# Fitting an antibody to a sigma factor's helices

A hydrophobic patch bordered by charges sets a binder two tasks: bury the greasy surface, and give the polar groups beside it partners to replace the water they lose. Here that site lies on an RNA polymerase sigma-70 region 2 domain-containing protein from an unclassified Curtobacterium, and the binder is an antibody Fv. All structures and binding effects below are computed, not measured.

Target: MDDDTGADAALLRRLANGDRAALADAFDRFAPTLVRSAWAVAASRQDVEEIVQDTFLTLWQQAATIDPATSALLPWLLVVCRDRARDQARRTERSADGRTQRGDRSRARRTKAVTHDEH

Starting design: VH: QVQLVQSGGEVKKPGASVKVSCKASGYNFGNLEISWVRQAPGQGLEWMGWIDNRHRVTKYAQKVQGRVSMTIDTHTSTANMELRSLRSDDTAVYYCAKMYDSFSLFFGGEDENVWGQGTTVTVSS VL: DVVMTQSPLSLPVTLGQPASISCRSSQSLLSSNGISSLSWFQQRPGQSPRRLIYKASNRDSGVPDRFSGSGSGTDFTLKISRVEAEDVGVYYCMQESFVPDTFGGGTKVEIK

Backbone model:
Amino acid sequence: MDDDTGADAALLRRLANGDRAALADAFDRFAPTLVRSAWAVAASRQDVEEIVQDTFLTLWQQAATIDPATSALLPWLLVVCRDRARDQARRTERSADGRTQRGDRSRARRTKAVTHDEH
Amino acid sequence: QVQLVQSGGEVKKPGASVKVSCKASGYNFGNLEISWVRQAPGQGLEWMGWIDNRHRVTKYAQKVQGRVSMTIDTHTSTANMELRSLRSDDTAVYYCAKMYDSFSLFFGGEDENVWGQGTTVTVSS
Amino acid sequence: DVVMTQSPLSLPVTLGQPASISCRSSQSLLSSNGISSLSWFQQRPGQSPRRLIYKASNRDSGVPDRFSGSGSGTDFTLKISRVEAEDVGVYYCMQESFVPDTFGGGTKVEIK
Repeated sequence: MDDDTGADAALLRRLANGDRAALADAFDRFAPTLVRSAWAVAASRQDVEEIVQDTFLTLWQQAATIDPATSALLPWLLVVCRDRARDQARRTERSADGRTQRGDRSRARRTKAVTHDEH
Repeated sequence: QVQLVQSGGEVKKPGASVKVSCKASGYNFGNLEISWVRQAPGQGLEWMGWIDNRHRVTKYAQKVQGRVSMTIDTHTSTANMELRSLRSDDTAVYYCAKMYDSFSLFFGGEDENVWGQGTTVTVSS
Repeated sequence: DVVMTQSPLSLPVTLGQPASISCRSSQSLLSSNGISSLSWFQQRPGQSPRRLIYKASNRDSGVPDRFSGSGSGTDFTLKISRVEAEDVGVYYCMQESFVPDTFGGGTKVEIK
């Protein structure tokens, strides 16, 4: 049937069992797509690296909870990657945006960052 | 330890193209990222671009965008920079450099900076 | 593009005395985790550049401890605590926070 489903399942089992070589294998398979996705949003090389590394660390932490029969791994990784990239972009914008005293409301709304209270 | 050895100097006419090669040796080539930097006579350093071949990401300086191509041939461990439609102000020493060790968490990469010896390109009528 | 401004452009120094080179960026180099991606390079006469400092303050392997980097955000400094004869050359800062990476104009260090 689908070779990706079997390969994803095998990779996820190895990750869930703490096999560190599986993390390197996952990186080899998926990093090119995730790196390009991160470059679509991030402004710096260091930010891209952080986004992608955080994505794979999330995979490491949550591998046991991913059901390969119902979740393809690449789409799952892309969602995590996009969320990390958006959070980082919003933090950067919010840090740079000073609050104006007499505000044009349209400008203030344009720059309002999403809160990052999920820690 | 990575070593970078560049191709020899070249003399070109305006409108021609030049290809500068940069051969890497010293360890596993699979994670090689290469930056290209040039230096006109008596001038400072100018970043031209960067290639991450593993992730198929290439970035070029705006000044050379459209005229430059950067590639890495993993079989020969060779980075190539081609600059087309040469002008006299392209006369410079061209360097390849390993400046970045991206994703070292996953590869145990070394934090080192290595430069090639430079390739002099002279563009004259 | 981020503009990197170095001062001084020429720095005559006496052997054994300290030297200090300034680098200022046109916008902050801080990443979201508080790291400023600013490197310092040395180019001795007739040689390829050599990185001395990365991420503002980390000394590269094999670089003598008389070299130190400091600063964050927009203002950065390279210090040489006691200048030696082999320190002659041109020093460049470079930011790698934003693409394209950009160099400062250079500071020529000479022994007077």

H: and L: mark the binder's heavy and light chains, numbered sequentially along each chain. Unprefixed residues belong to the target.

Initially, H:F103 and H:F106 in CDR-H3 rest against the helical surface around F27. CDR-H2 reaches from D28 to W39, while the light chain meets the polar stretch around R45 and E50. Each round modifies the working design, the best so far.

## Round 1

Problem: What happens with H:S104P in CDR-H3 and L:N33G in CDR-L1?

Solution: Predicted binding is improved, and both substitutions enter the working design. H:P104 packs against E49, which the serine only grazed. L:G33 gives up asparagine's packing on E50 but hydrogen-bonds to it through the backbone. Nearby, H:L105 gains a backbone hydrogen bond to Q53, and L:S32 bonds to D47. Proline restricts a backbone and glycine frees it, so either may help its loop settle.

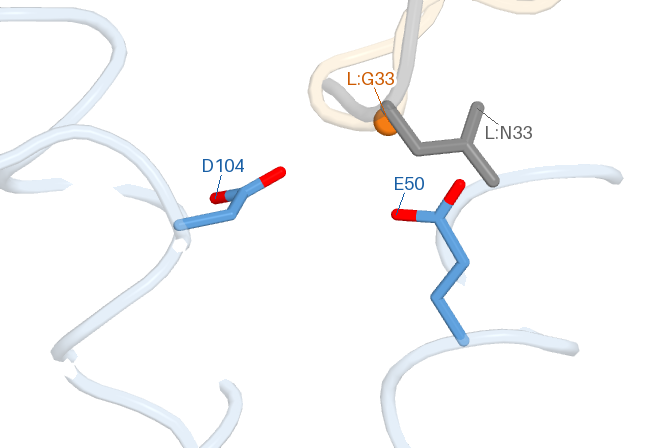
L:N33G near E50 and D104, with the old side chain gray, the new residue orange and target residues blue. Throughout, dashed lines are the polar contacts of just the one model drawn; the text counts only contacts that most of the models share.

## Round 2

Problem: How does the design respond to H:F106L and L:S31D?

Solution: Predicted affinity decreases sharply. H:F106 had lain against L23, F27 and F56, and L:S31 against Q46. The variant cannot be placed reliably, so its contacts are unknown. Leucine may cover that hydrophobic patch less well than a flat ring.

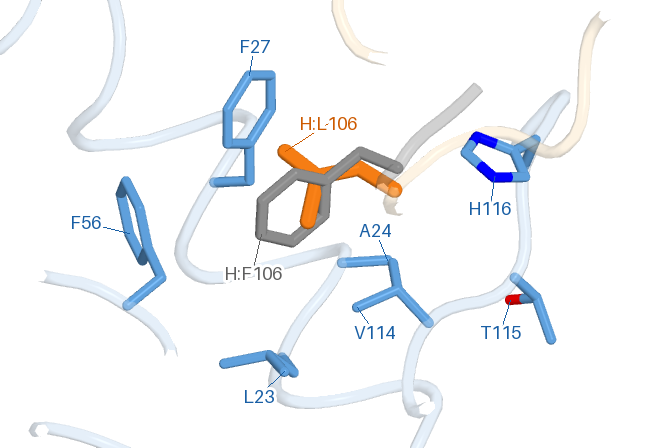
H:F106L beside L23, F27 and F56.

## Round 3

Problem: What comes of the charge reversal H:R56D in CDR-H2, paired with H:S102G?

Solution: The pair comes out behind in the prediction. H:R56 sat near the similarly positive R36, whereas aspartate forms a salt bridge and a backbone hydrogen bond with it. H:102 only brushes E49 either way. However, H:H55 loses its backbone bond to R36, and L:E96 its bond to R45; such losses may outweigh the new bridge.

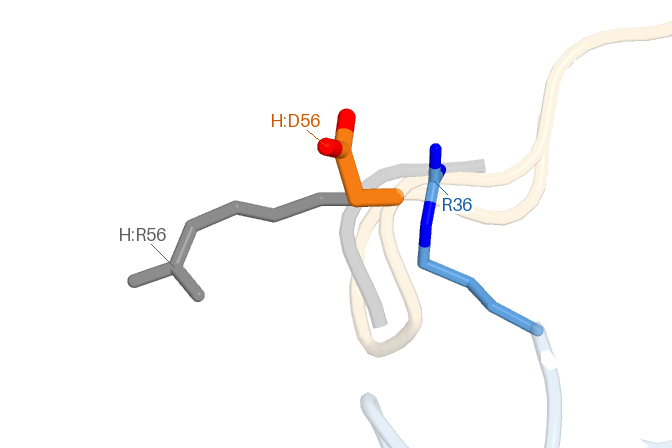
H:R56D beside R36.

## Round 4

Problem: What is the effect of H:F106R together with L:D101T in CDR-L3?

Solution: Predicted binding is greatly reduced, and no dependable model of the complex emerges. A charge replaces the ring that met L23, F27 and F56, while neutral threonine cannot reproduce aspartate's salt bridge to R45. Either could be costly.

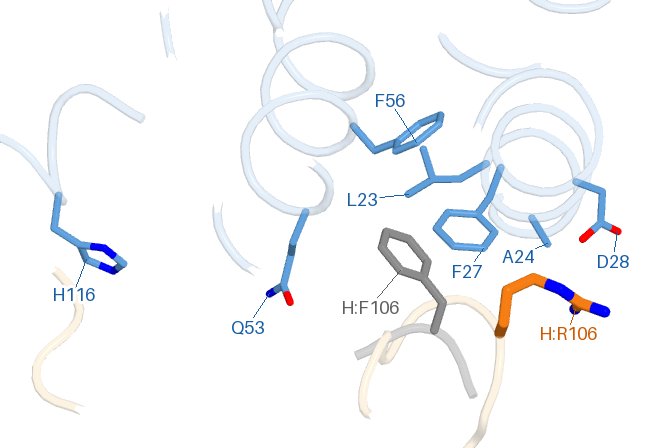
H:F106R with L23, F27, Q53 and F56.

## Round 5

Problem: How do H:F107Y, L:S37D and L:E96G fare together?

Solution: Predicted affinity increases, and all three are carried forward. H:Y107 keeps an aromatic ring on F27, and L:G96 keeps the backbone bond to R45, which needs no side chain. L:D37 loses serine's faint touch on Q46. Elsewhere, H:P104 stops packing against E49, and H:L105 against the target's L57. These contacts do not explain the gain.

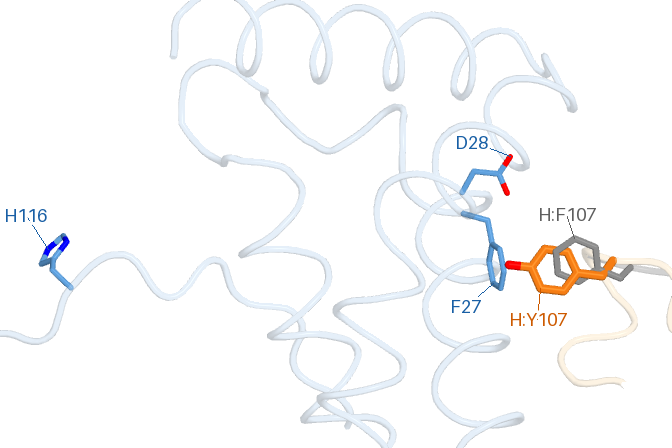
H:F107Y near F27, D28 and H116.

## Round 6

Problem: What if H:R56D and H:S102G return on this new background, joined by L:S31D?

Solution: Predicted binding is essentially unchanged, so the working design stays. This time H:D56 hardly reaches R36, and H:G102 remains marginal at E49. L:D31 packs against Q46 as serine did. L:S32 loses its bonds to D47, perhaps offset by new packing of H:W50 on R45 and H:L105 on the target's L57.

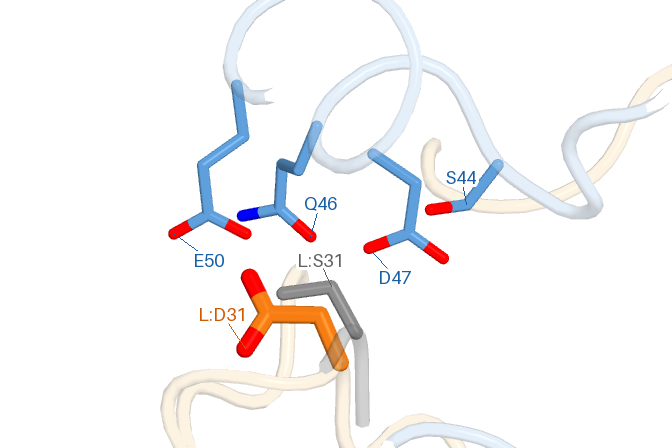
L:S31D among S44, Q46, D47 and E50.

## Round 7

Problem: Where do H:F106I, L:S31G and L:S32N take the design?

Solution: They are predicted to diminish binding. Of phenylalanine's partners, L23, F27, Q53 and F56, isoleucine retains only F27. L:G31 largely lets go of Q46. L:N32 still hydrogen-bonds to D47 and Q88 and adds E50, but this apparently cannot repay the lost packing.

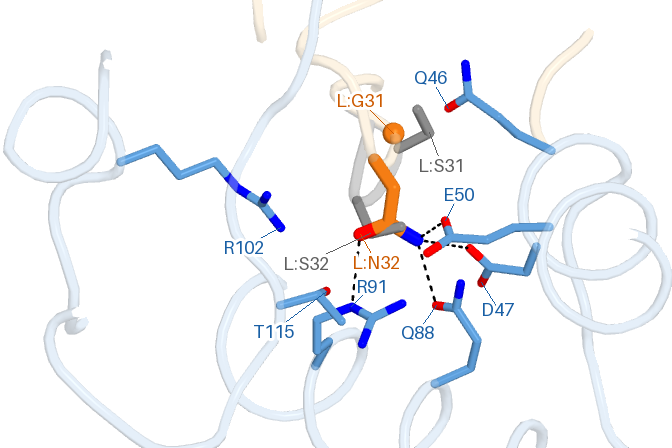
L:S32N and L:S31G near Q46, D47, E50 and Q88.

## Round 8

Problem: What does H:F106R do alongside L:K55G in CDR-L2 and L:G96S in CDR-L3?

Solution: The variant falls far behind in the prediction. H:R106 finds no stable partner, the binder shifts, and H:F103 and H:H55 lose their backbone bonds to E49 and R36. L:G55 gives up only a glancing contact with Q46, and L:S96 keeps the bond to R45, so the missing ring is the likeliest cause.

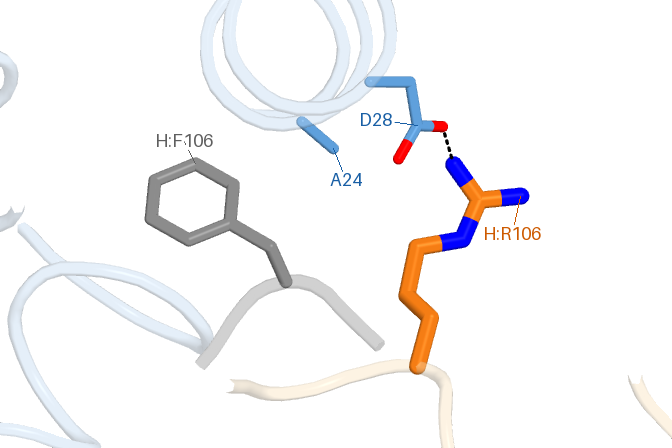
H:F106R with A24 and D28.

## Round 9

Problem: What follows from H:K59N, H:F106W and L:S31R?

Solution: Predicted affinity decreases steeply. H:N59 still rests on W39, and L:R31 keeps Q46 while adding a salt bridge to D47. But H:W106 holds only F27, and H:F103 loses its packing on V35 and its bond to E49. The bulkier ring may unseat the loop here.

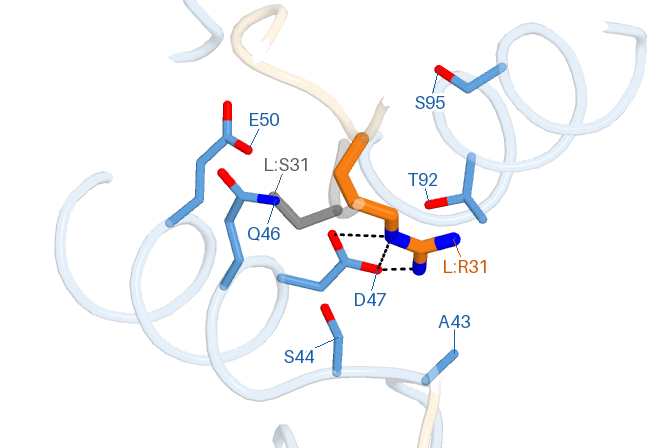
L:S31R near Q46, D47 and E50.

## Round 10

Problem: How does CDR-H3 respond to H:Y100E, H:S102L and H:L105P?

Solution: The set is predicted to be very harmful, and the variant's placement is too uncertain to read contacts. Previously H:Y100 packed against R45, H:S102 skimmed E49, and H:L105 held Q53 by packing and a backbone bond. Proline lacks an amide hydrogen and might disrupt that bond, though losing tyrosine's ring or adding leucine's bulk could also matter.

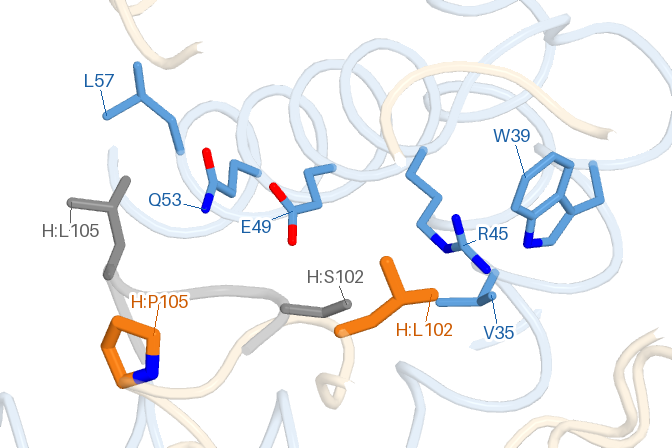
H:S102L and H:L105P with R45, E49 and Q53.

## Round 11

Problem: What is the result of H:H55Y with H:N113H?

Solution: Predicted binding is strongly reduced. Tyrosine keeps histidine's packing on A31, P32 and V35 and adds F27, but the backbone bond to R36 disappears. H:113, in CDR-H3, makes no lasting contact before or after. A larger ring may displace CDR-H2, yet hydrogen bonds form elsewhere, so the contacts leave the size of the drop unexplained.

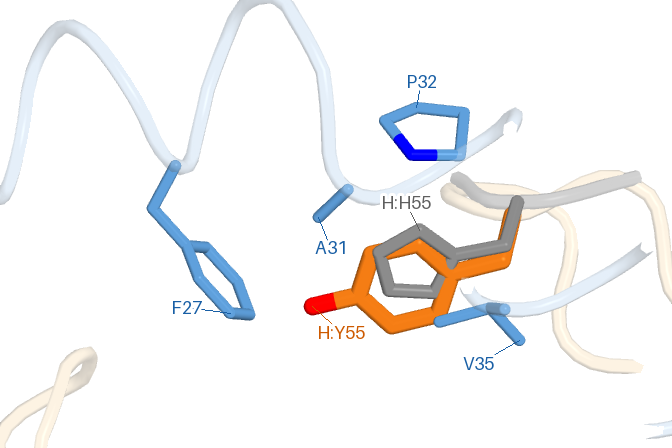
H:H55Y beside F27, A31, P32 and V35.

## Round 12

Problem: What do H:W50Q, H:R54I and H:F103L bring?

Solution: A large decrease in predicted affinity. H:F103 had spanned F27, V35, E49, V52 and Q53; leucine keeps only F27 and loses the backbone bond to E49. H:Q50 trades packing on W39 for a hydrogen bond to R45, while H:I54 settles on F27 instead of grazing D28 and P32. The new contacts probably cannot replace the surface that the aromatic rings buried.

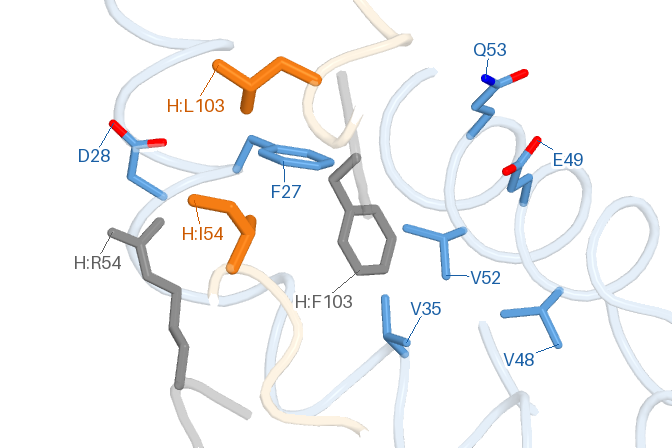
H:F103L and H:R54I with F27, D28, V35, E49 and V52.

## Round 13

Problem: What happens when H:W50E, H:P104K and L:S97E introduce charges?

Solution: They are predicted to be roughly harmless, with no clear gain, and are not kept. H:E50 exchanges packing on W39 for a salt bridge to R45. H:K104, like proline, scarcely meets E49 and Q53. L:E97 keeps its backbone bond with R45 and adds hydrogen bonds to S44 and Q46, but approaches the negative D47. Gains and costs plausibly cancel.

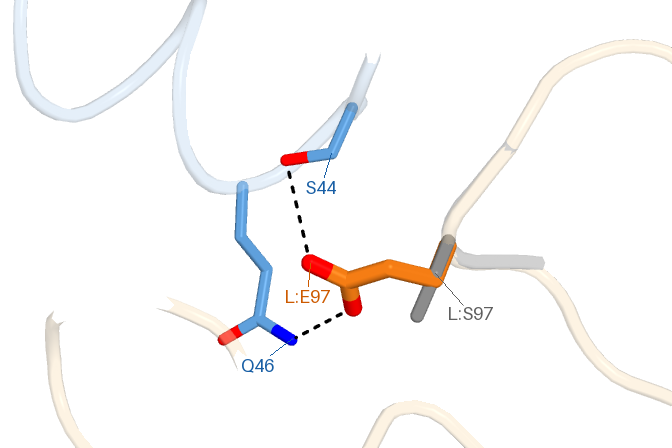
L:S97E beside S44 and Q46.

## Round 14

Problem: How do H:H55I, H:F106W and L:S32L compare with the working design?

Solution: They come out behind in the prediction. H:I55 touches F27 and V35 but loses A31, P32 and the bond to R36. H:W106 now reaches L23, Q53 and F56 but misses F27. L:L32 packs against Q88 and R91, lacking serine's side-chain hydrogen bonds. The binder shifts and H:W50 and H:V57 leave W39, suggesting that added hydrophobicity cannot make up for a poorer fit.

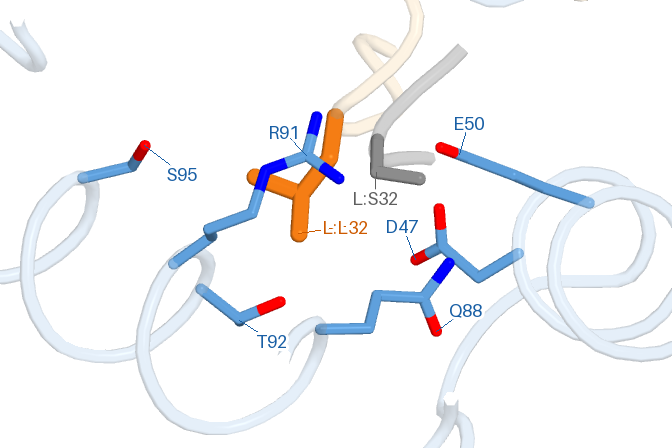
L:S32L near D47, Q88 and R91.

## Round 15

Problem: What comes of combining H:F103D, H:F106Y and L:S32H?

Solution: The combination is predicted to diminish binding severely. The binder moves, and neither H:D103 nor H:Y106 keeps a steady contact, although L:H32 engages D47, Q88 and T92. Burying aspartate beside F27 and the acidic E49 is probably unfavorable; tyrosine's own effect cannot be separated out.

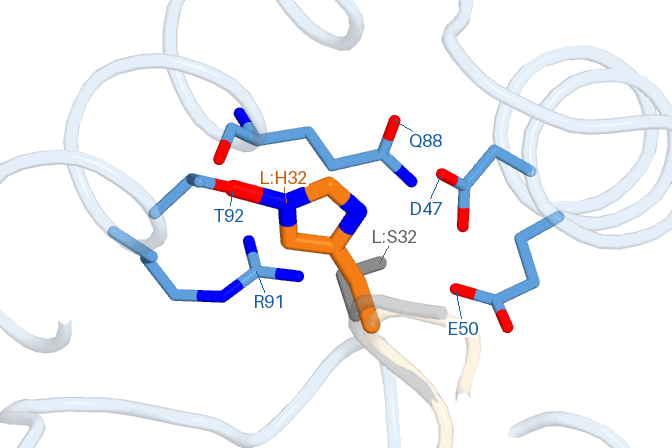
L:S32H near D47, Q88 and T92.

## Round 16

Problem: What is the outcome of H:F103V, H:L105I and L:S32T?

Solution: Predicted binding is much reduced. H:V103 holds none of phenylalanine's partners, probably because it is too short. H:I105 still packs against Q53 but loses the backbone bond. L:T32 keeps Q88 and bonds to E50 in place of D47.

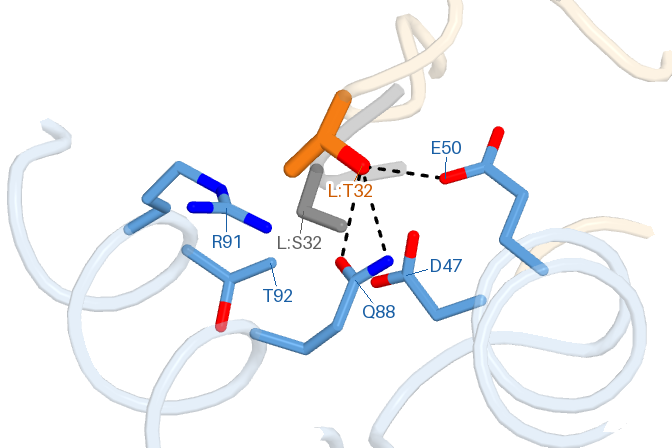
L:S32T with D47, E50, Q88 and R91.

## What this target wants

The best design is the working design from round 5, carrying H:S104P, H:F107Y, L:N33G, L:S37D and L:E96G. It comes out far ahead of the start in the prediction, with moderate confidence in its modelled interface. The substitutions arrived in groups, so none earns individual credit.

Final design: VH: QVQLVQSGGEVKKPGASVKVSCKASGYNFGNLEISWVRQAPGQGLEWMGWIDNRHRVTKYAQKVQGRVSMTIDTHTSTANMELRSLRSDDTAVYYCAKMYDSFPLFYGGEDENVWGQGTTVTVSS VL: DVVMTQSPLSLPVTLGQPASISCRSSQSLLSSGGISDLSWFQQRPGQSPRRLIYKASNRDSGVPDRFSGSGSGTDFTLKISRVEAEDVGVYYCMQGSFVPDTFGGGTKVEIK

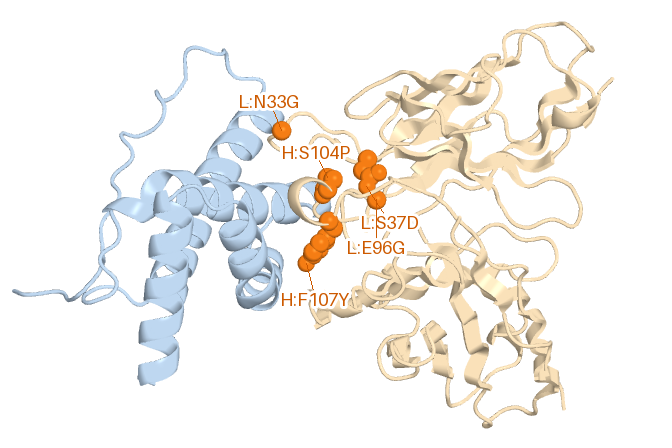
The whole final complex, with the target pale blue, the binder pale orange and side chains that differ from the start as orange spheres.

The predictions favor phenylalanine at H:103, spanning F27, V35 and V52, and at H:106, covering L23, F27 and F56. Every variant replacing either falls behind, though always with other substitutions present. Around them, the favored arrangement has an aromatic H:107 on F27, histidine at H:55 against A31, P32 and V35, and leucine at H:105 with its backbone bonded to Q53.

Toward the edge, the best model covers W39 with H:W50, H:V57, H:K59 and L:V99. It meets R45 with H:Y100, the acidic L:D101 and the CDR-L3 backbone, and offers D47 and Q88 the small, polar L:S32. Some combinations of new charges appear tolerated at H:50, H:104, L:31 and L:97.

The predictions argue against smaller, bulkier or charged replacements for the central phenylalanines, and against accepting a new salt bridge at the rim at the price of core packing or backbone hydrogen bonds.